The binder covers a stretch of β-sheet and its neighbouring loops on an RmlC-like cupin from the Colletotrichum acutatum species complex, a surface rich in aromatic side chains and histidines.

Target sequence: MPSKPNSQRDSESEVRSWGFPHVFTWTDGPNAHYSPHSHRGLTTHLILRGNLTITYPKDKNPDKVTYGVGDRIDVDAGRVHEVWIGDEGCTYVIGE

Starting minibinder, 87 residues: DYERELRYALVEFVNASGEERKRLAERILRLAEKMGLLSEVGKILREMKGLNPYVEMSDEESLREIESMSEEEAEIFKQKFGQYVMF

Predicted complex (target, then binder):
């Protein structure tokens, strides 16, 4: 079972230390797509493997930005975002 | 905040058993209904069994399938359905 490397457990502890009460790890498969949407609360994402590209289509000057391993992506409450998962998938720790 | 509740229920569902598993299955279906995602649940459930995904499933059929999942099946379901709500 390729389930619990020390780095995943350490990363979940780090995200929890940032103040998020619910922390879990998620893996999206290749080229998954999240259409524009928003959440009621702040969410954080710490990338452990792969990459993703995000844009904020309701922002004044929306740009697509690609993030990879080690990057933290915070999505503010109510901020509309759209996401494309890279060709090799993406694993990230979610805090909410 | 139905999205947050659904994400939380999906994560807990995989590790639940007995009465907690039944309660979480019901919660997942109720939240999916409120979010307009019942048809997507049905498609996923039928695809997992190798059945025609365009045939409608009743709520009762969906609940029974979700309640009775093995741990492996629950993880697959979480992965497939989670793509509607995780990011």
């Amino acid at each position: 079972m390729p389930s619990k490397p020390n780095s995943q457990r350490d990363s979940e502890s780090e995200v929890r230390s940032w103040g998020f009460p619910h922390v879990f790890t998620w893996t999206d498969g290749p080229n998954a797509h999240y259409s524009p949407h928003s959440h009621r609360g702040l969410t954080t994402h710490l990338i452990l493997r792969g990459n993703l590209t995000i844009t904020y289509p309701k922002d004044k000057n929306p740009d697509k930005v690609t993030y990879g391993v080690g990057d933290r992506i915070d999505v503010d409450a109510g901020r509309v975002h759209e996401v494309w998962i890279g060709d090799e998938g993406c694993t990230y720790v979610i805090g909410e | 905040d139905y999205e947050r509740e659904l994400r939380y229920a999906l994560v807990e569902f995989v590790n639940a058993s007995g009465e907690e598993r039944k309660r979480l299955a019901e919660r997942i279906l109720r939240l999916a209904e409120k979010m307009g995602l019942l048809s997507e649940v049905g498609k996923i459930l039928r695809e997992m069994k190798g059945l025609n995904p365009y045939v409608e499933m009743s709520d009762e059929e969906s609940l029974r399938e979700i309640e009775s999942m093995s741990e492996e099946e629950a993880e697959i379901f979480k992965q497939k359905f989670g793509q509607y709500v995780m990011f």

The binder's first helix lies against the target's His22, Phe24, His39 and Glu96, and its fifth helix against target Trp26. Its tail, Met86 and Phe87, reaches target residues including Tyr34, His45, Tyr92 and Ile94. Binding has not been measured; all structures and outcomes here are computed. Each mutant is built on the best design so far, called the template.

The first mutant combines Leu63 to Lys and Ile66 to Val in helix 4 with Glu75 to Val in helix 5, all at sites without steady target contact. If the binder takes on these mutations, its predicted engagement is greatly enhanced, and this becomes the template. The new residues also stay off the target, but binder Arg4 gains contact with target His22 and a salt bridge to Glu96, while binder Arg7 loses its hydrogen bond to target His39. Helix 1 may have settled differently, though no single mutation can be credited.

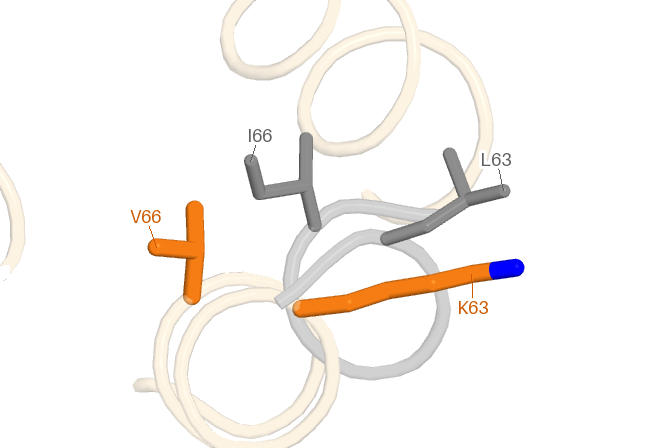
Leu63 to Lys and Ile66 to Val, old side chains gray and new ones orange; target residues, blue in close-ups, are too distant to appear. These views use one predicted model apiece and draw its polar contacts as dashes; the text counts only contacts that most of the models share.

Gln79 to Leu changes a helix 5 residue that grazes target Gly29. With it, the binder is predicted to bind far less readily. Leucine only brushes target Thr27, and binder Arg4 loses its salt bridge. This peripheral position may prefer a polar side chain.

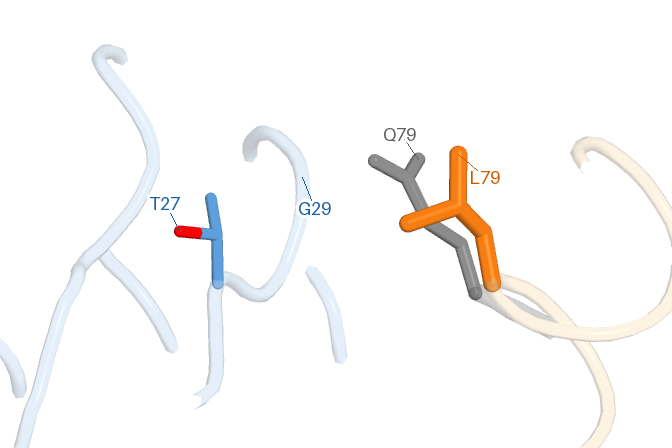
Gln79 to Leu, with target Thr27 and Gly29.

Leu29 to Ile in helix 2 comes with Tyr54 to Asp in a loop; neither original residue has a lasting target contact. This variant is modelled to engage more strongly than the template and replaces it. The contacts are unchanged and do not explain the gain.

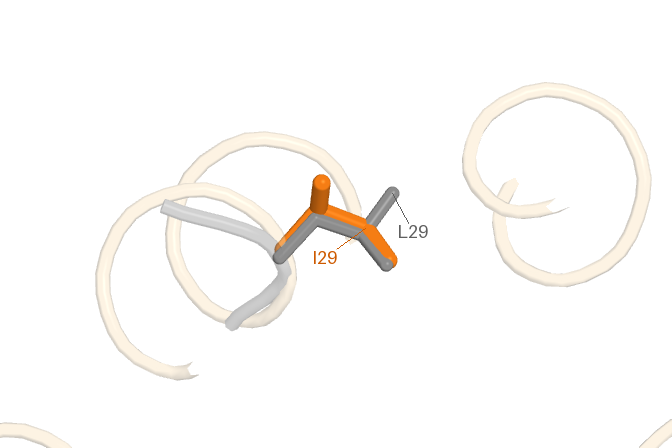
Leu29 to Ile, with no target residue near enough to draw.

Arg4 to Glu reverses the charge of a helix 1 residue that rests against target His22 and forms a salt bridge with Glu96. If the binder adopts it, engagement is expected to be severely impaired. The mutant cannot be placed reliably on the target, plausibly because a carboxylate now faces the negative Glu96.

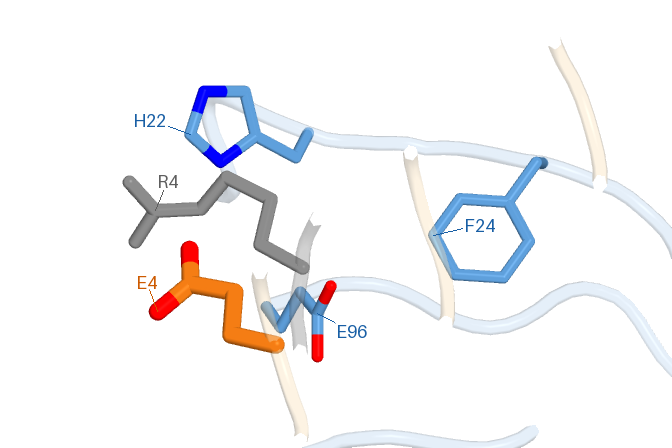
Arg4 to Glu, with target His22, Phe24 and Glu96.

Gln79 to Asn shortens a side chain that, in this template, lightly touches target Trp26 and Thr27. The binder is now predicted to bind more readily, and the mutation is kept. Asn79 skims target Thr27 and Gly29, while hydrogen bonds appear from binder Lys78 to the target's Thr27 backbone and from the binder's Gly82 backbone to target Tyr34. A shorter side chain that stays polar may let helix 5 sit closer.

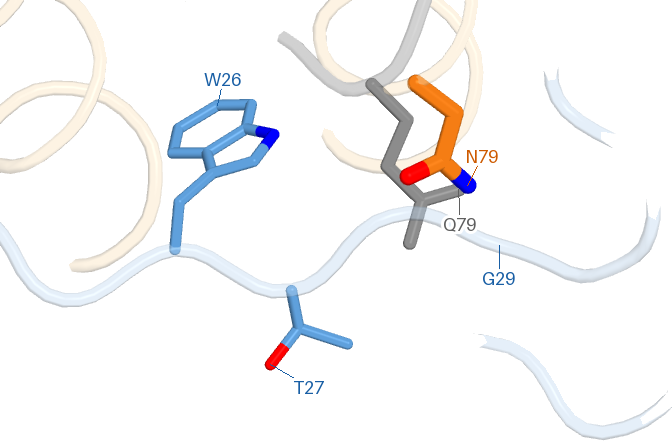
Gln79 to Asn, with target Trp26, Thr27 and Gly29.

Met86 to Leu and Phe87 to Met alter the tail. Met86 lies on target Trp26, Tyr34 and Ile94; Phe87 nestles among target Tyr34, His45, Leu52, Ile54, His81, Val83 and Tyr92, its backbone hydrogen-bonded to His37, His39 and His81. The variant's computed engagement is far weaker than the template's, with no dependable binding mode. The pocket may need a rigid ring, or branched leucine may fit poorly beside it.

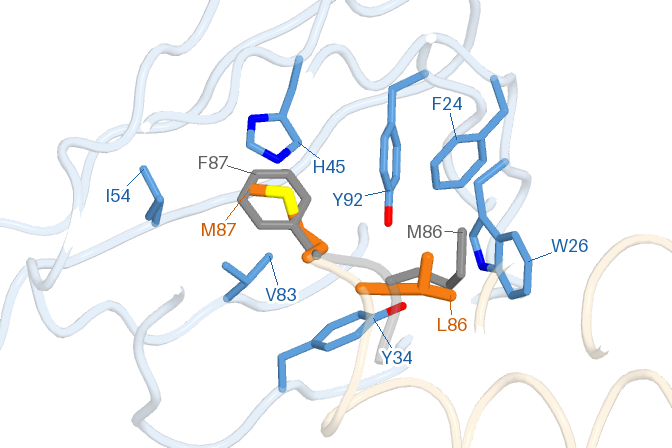
Met86 to Leu and Phe87 to Met, with target residues including Trp26, Tyr34, His45 and Tyr92.

Arg7 to Trp is paired with Lys78 to Gln. Arg7 leans on target Phe24 and forms a salt bridge with Glu96, while Lys78 lies along target Trp26 and bonds to the Thr27 backbone. If the binder takes on both, its predicted engagement falls sharply. Its position becomes uncertain. Losing the salt bridge, adding a bulky indole or shortening the lysine could each contribute.

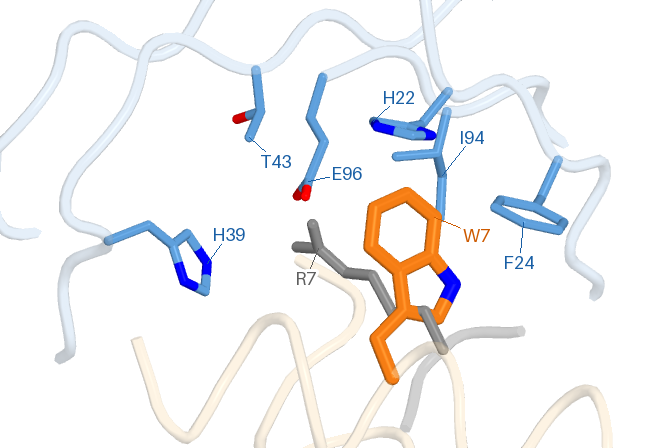
Arg7 to Trp, with target residues including Phe24, His39 and Glu96.

Arg4 to Lys, Leu10 to Gly and Asn79 to His come together. On the target, Arg4 meets His22 and Glu96, Leu10 covers Trp26, and Asn79 grazes Thr27 and Gly29. So changed, the binder is expected to bind much less readily, and no trustworthy arrangement emerges. Lysine keeps the charge but has less reach, and glycine removes packing and may loosen the helix; the three mutations' effects cannot be separated.

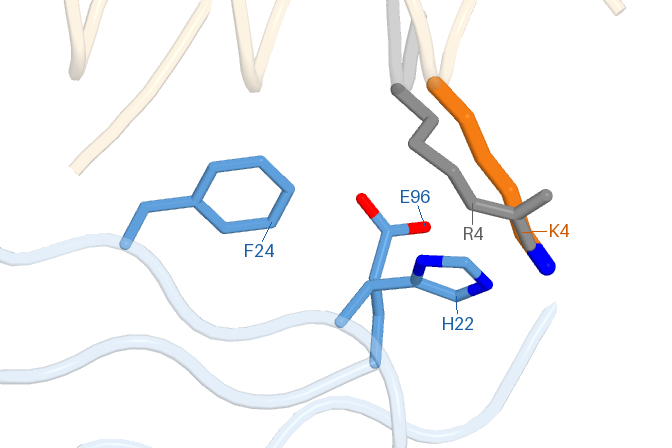
Arg4 to Lys, overlaid on the earlier design's pose, with target His22, Phe24 and Glu96.

Ile29 to Leu, a reversion, accompanies Glu67 to Lys in helix 4, both at sites off the interface. The variant is predicted to engage about as strongly as the template, which stays in place. Neither new residue holds the target, although binder Arg7 regains its hydrogen bond to target His39. Position 29 seems to accept either isomer, unless the two mutations offset each other.

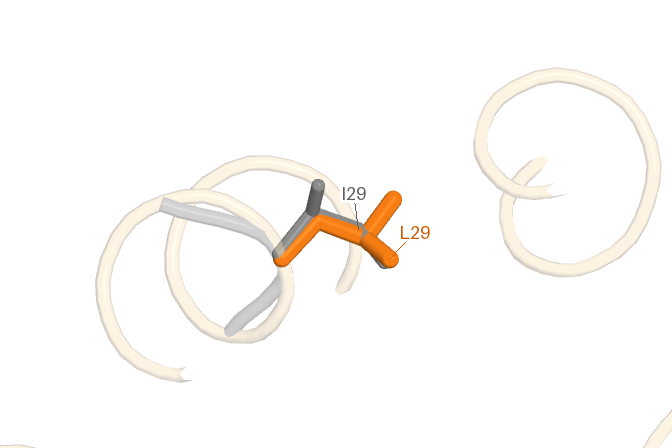
Ile29 to Leu, with no target residue in range.

Glu3 to Asp shortens a helix 1 residue that touches and hydrogen-bonds to target His39, and Phe87 to Tyr adds a hydroxyl to the ring in the pocket. If the binder carries both, its modelled engagement is badly impaired. It finds no convincing placement. The hydroxyl may be hard to bury, or aspartate may fall short of His39.

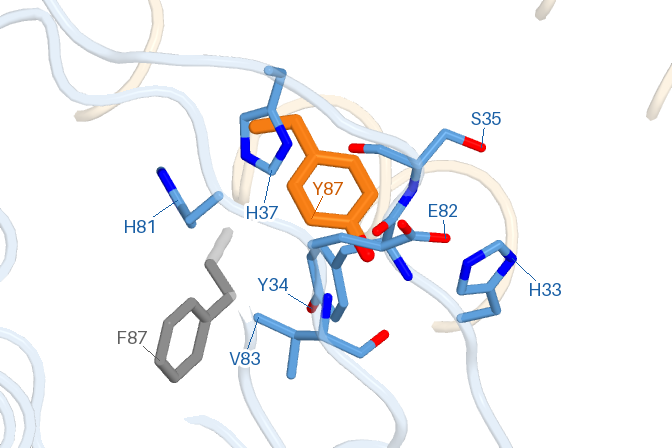
Phe87 to Tyr, overlaid on the earlier design's pose, with target residues including Tyr34, His37, His81 and Val83.

Arg4 to Asn changes the partner of target His22 and Glu96, and Gln83 to Ile changes a helix 5 residue that contacts target Ala32 and His33 and bonds to the latter's backbone. The binder is now predicted to bind far less readily. Asn4 keeps both neighbours without the salt bridge, Ile83 meets target His33 and Tyr34 without the hydrogen bond, and binder Tyr8 loses its bond to target His22. Packing alone apparently cannot replace these polar links.

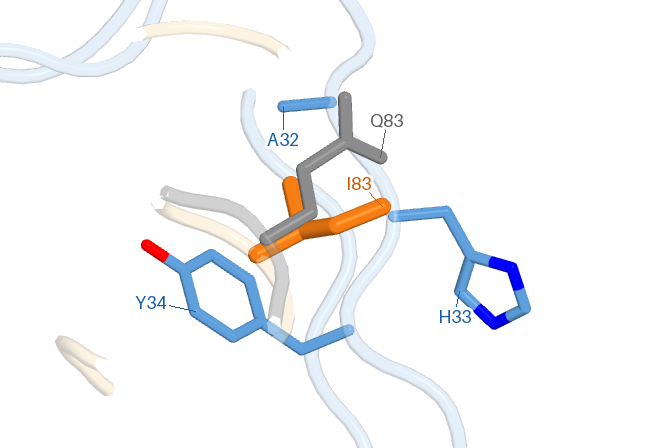
Gln83 to Ile, with target Ala32, His33 and Tyr34.

Phe77 to Leu shrinks a helix 5 residue with no persistent target contact. This variant's computed engagement is much weaker than the template's. Leu77 also stays clear, but helix 1 contacts shift: Arg4 loses its packing against target His22 and Glu96, and binder Tyr8 picks up contacts with both. Phe77 may brace the binder's own fold.

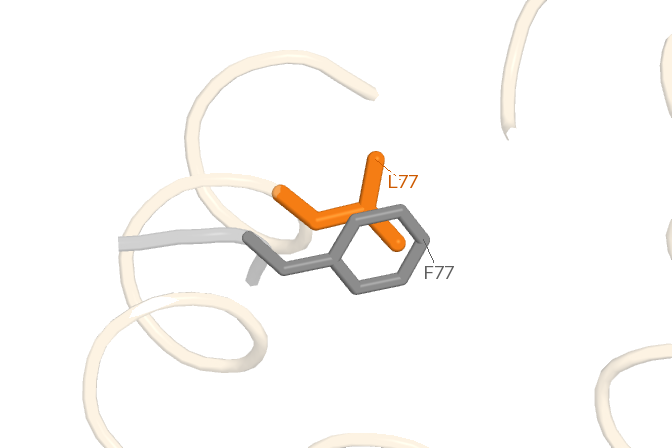
Phe77 to Leu, with the old binder overlaid on the new pose and no target residue nearby.

Glu33 to Arg reverses a charge in helix 2, off the interface. If the binder takes it on, engagement is predicted to be enhanced, and this mutant becomes the template. Arg33 forms no stable target contact, and binder Met86 loses touch with target Tyr34. Neither observation explains the improvement.

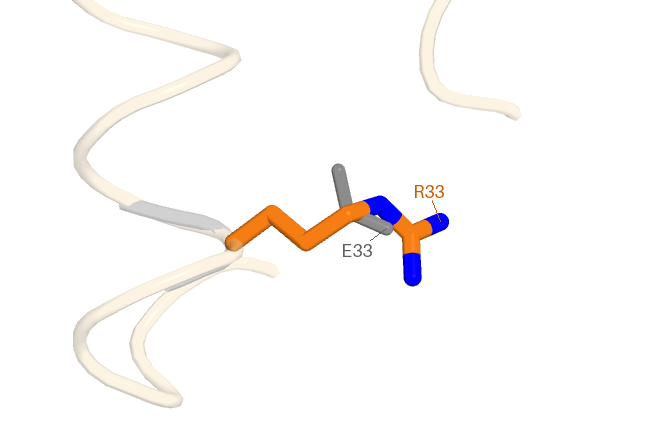
Glu33 to Arg, with no target residue close enough to show.

Tyr8 to Phe, Lys78 to Phe and Gly82 to Met are combined. Tyr8 bonds to target His22 and rests on Phe24, Lys78 contacts target Trp26 and Thr27, and the Gly82 backbone bonds to target Tyr34. The binder is now expected to bind far less readily, and its placement is unresolved. Lost side-chain hydrogen bonds or crowding where glycine sat could be responsible.

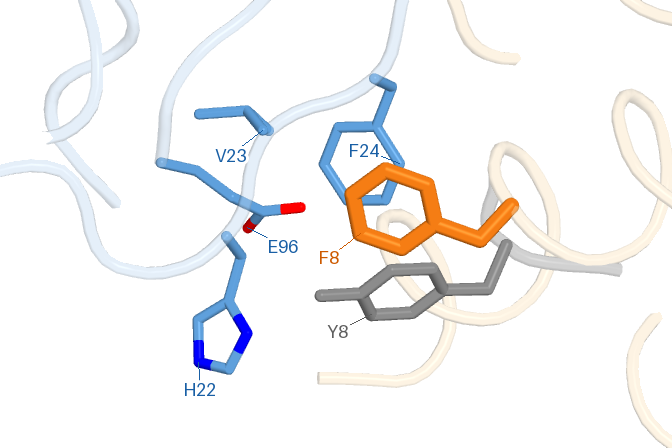
Tyr8 to Phe, overlaid on the earlier design's pose, with target His22, Val23, Phe24 and Glu96.

Phe77 to Leu returns on the template carrying Arg33, where Phe77 still lacks steady target contact. The variant is again modelled to engage far less strongly, this time without a reliable bound position. That fits a structural role for the ring within the binder.

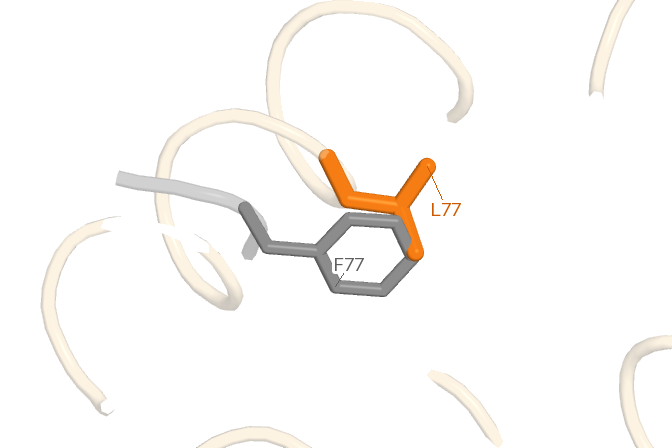
Phe77 to Leu, with no target residue within drawing distance.

Lys22 to Ala trims a helix 2 residue that sits off the target. If the binder adopts it, predicted engagement is roughly preserved, and the template is unchanged. Alanine makes no lasting contact either, suggesting that this side chain matters little.

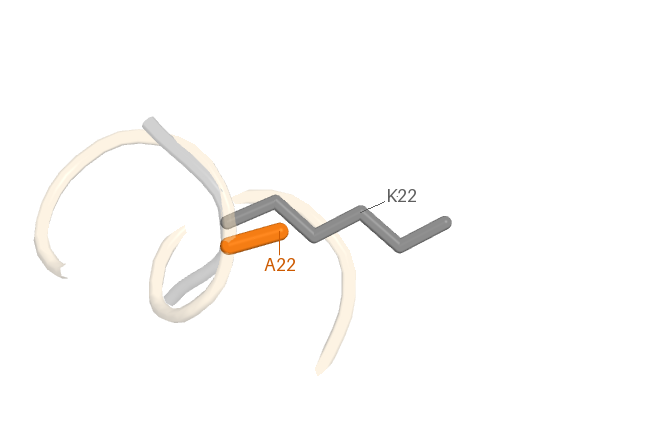
Lys22 to Ala, with no target residue nearby.

The best design is the Glu33 to Arg mutant, which also carries Leu29 to Ile, Tyr54 to Asp, Leu63 to Lys, Ile66 to Val, Glu75 to Val and Gln79 to Asn. It is predicted to engage far better than the starting binder, with a confidently modelled interface.

Final sequence: DYERELRYALVEFVNASGEERKRLAERIIRLARKMGLLSEVGKILREMKGLNPDVEMSDEESKREVESMSEEEAVIFKNKFGQYVMF

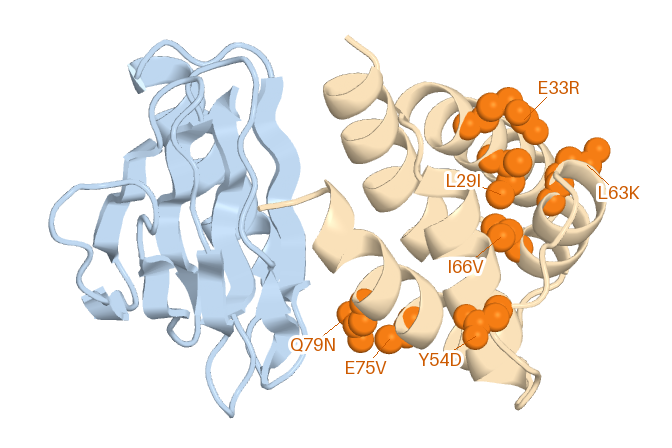
The final complex, target pale blue and binder pale orange, with side chains that differ from the start as orange spheres.

The predictions favor a binder with Phe87 in the target's aromatic and aliphatic pocket and with Leu10, Val11, Lys78 and Met86 laying nonpolar surface over target Trp26. In helix 1 they favor arginines at 4 and 7 near target Glu96, with Glu3 and Tyr8 hydrogen-bonding to target His39 and His22 respectively. In helix 5 they favor Lys78 and Gln83 bonding to the target's backbone, a small Gly82 and a short, polar residue at 79. Several of these preferences rest on modelled contacts or combined mutations alone.

The clearest things to avoid, each tested singly, are glutamate at binder position 4 and leucine at 77 or 79. The predicted gains come from mutations at the rim of the interface or away from it, with the main contact residues left in place.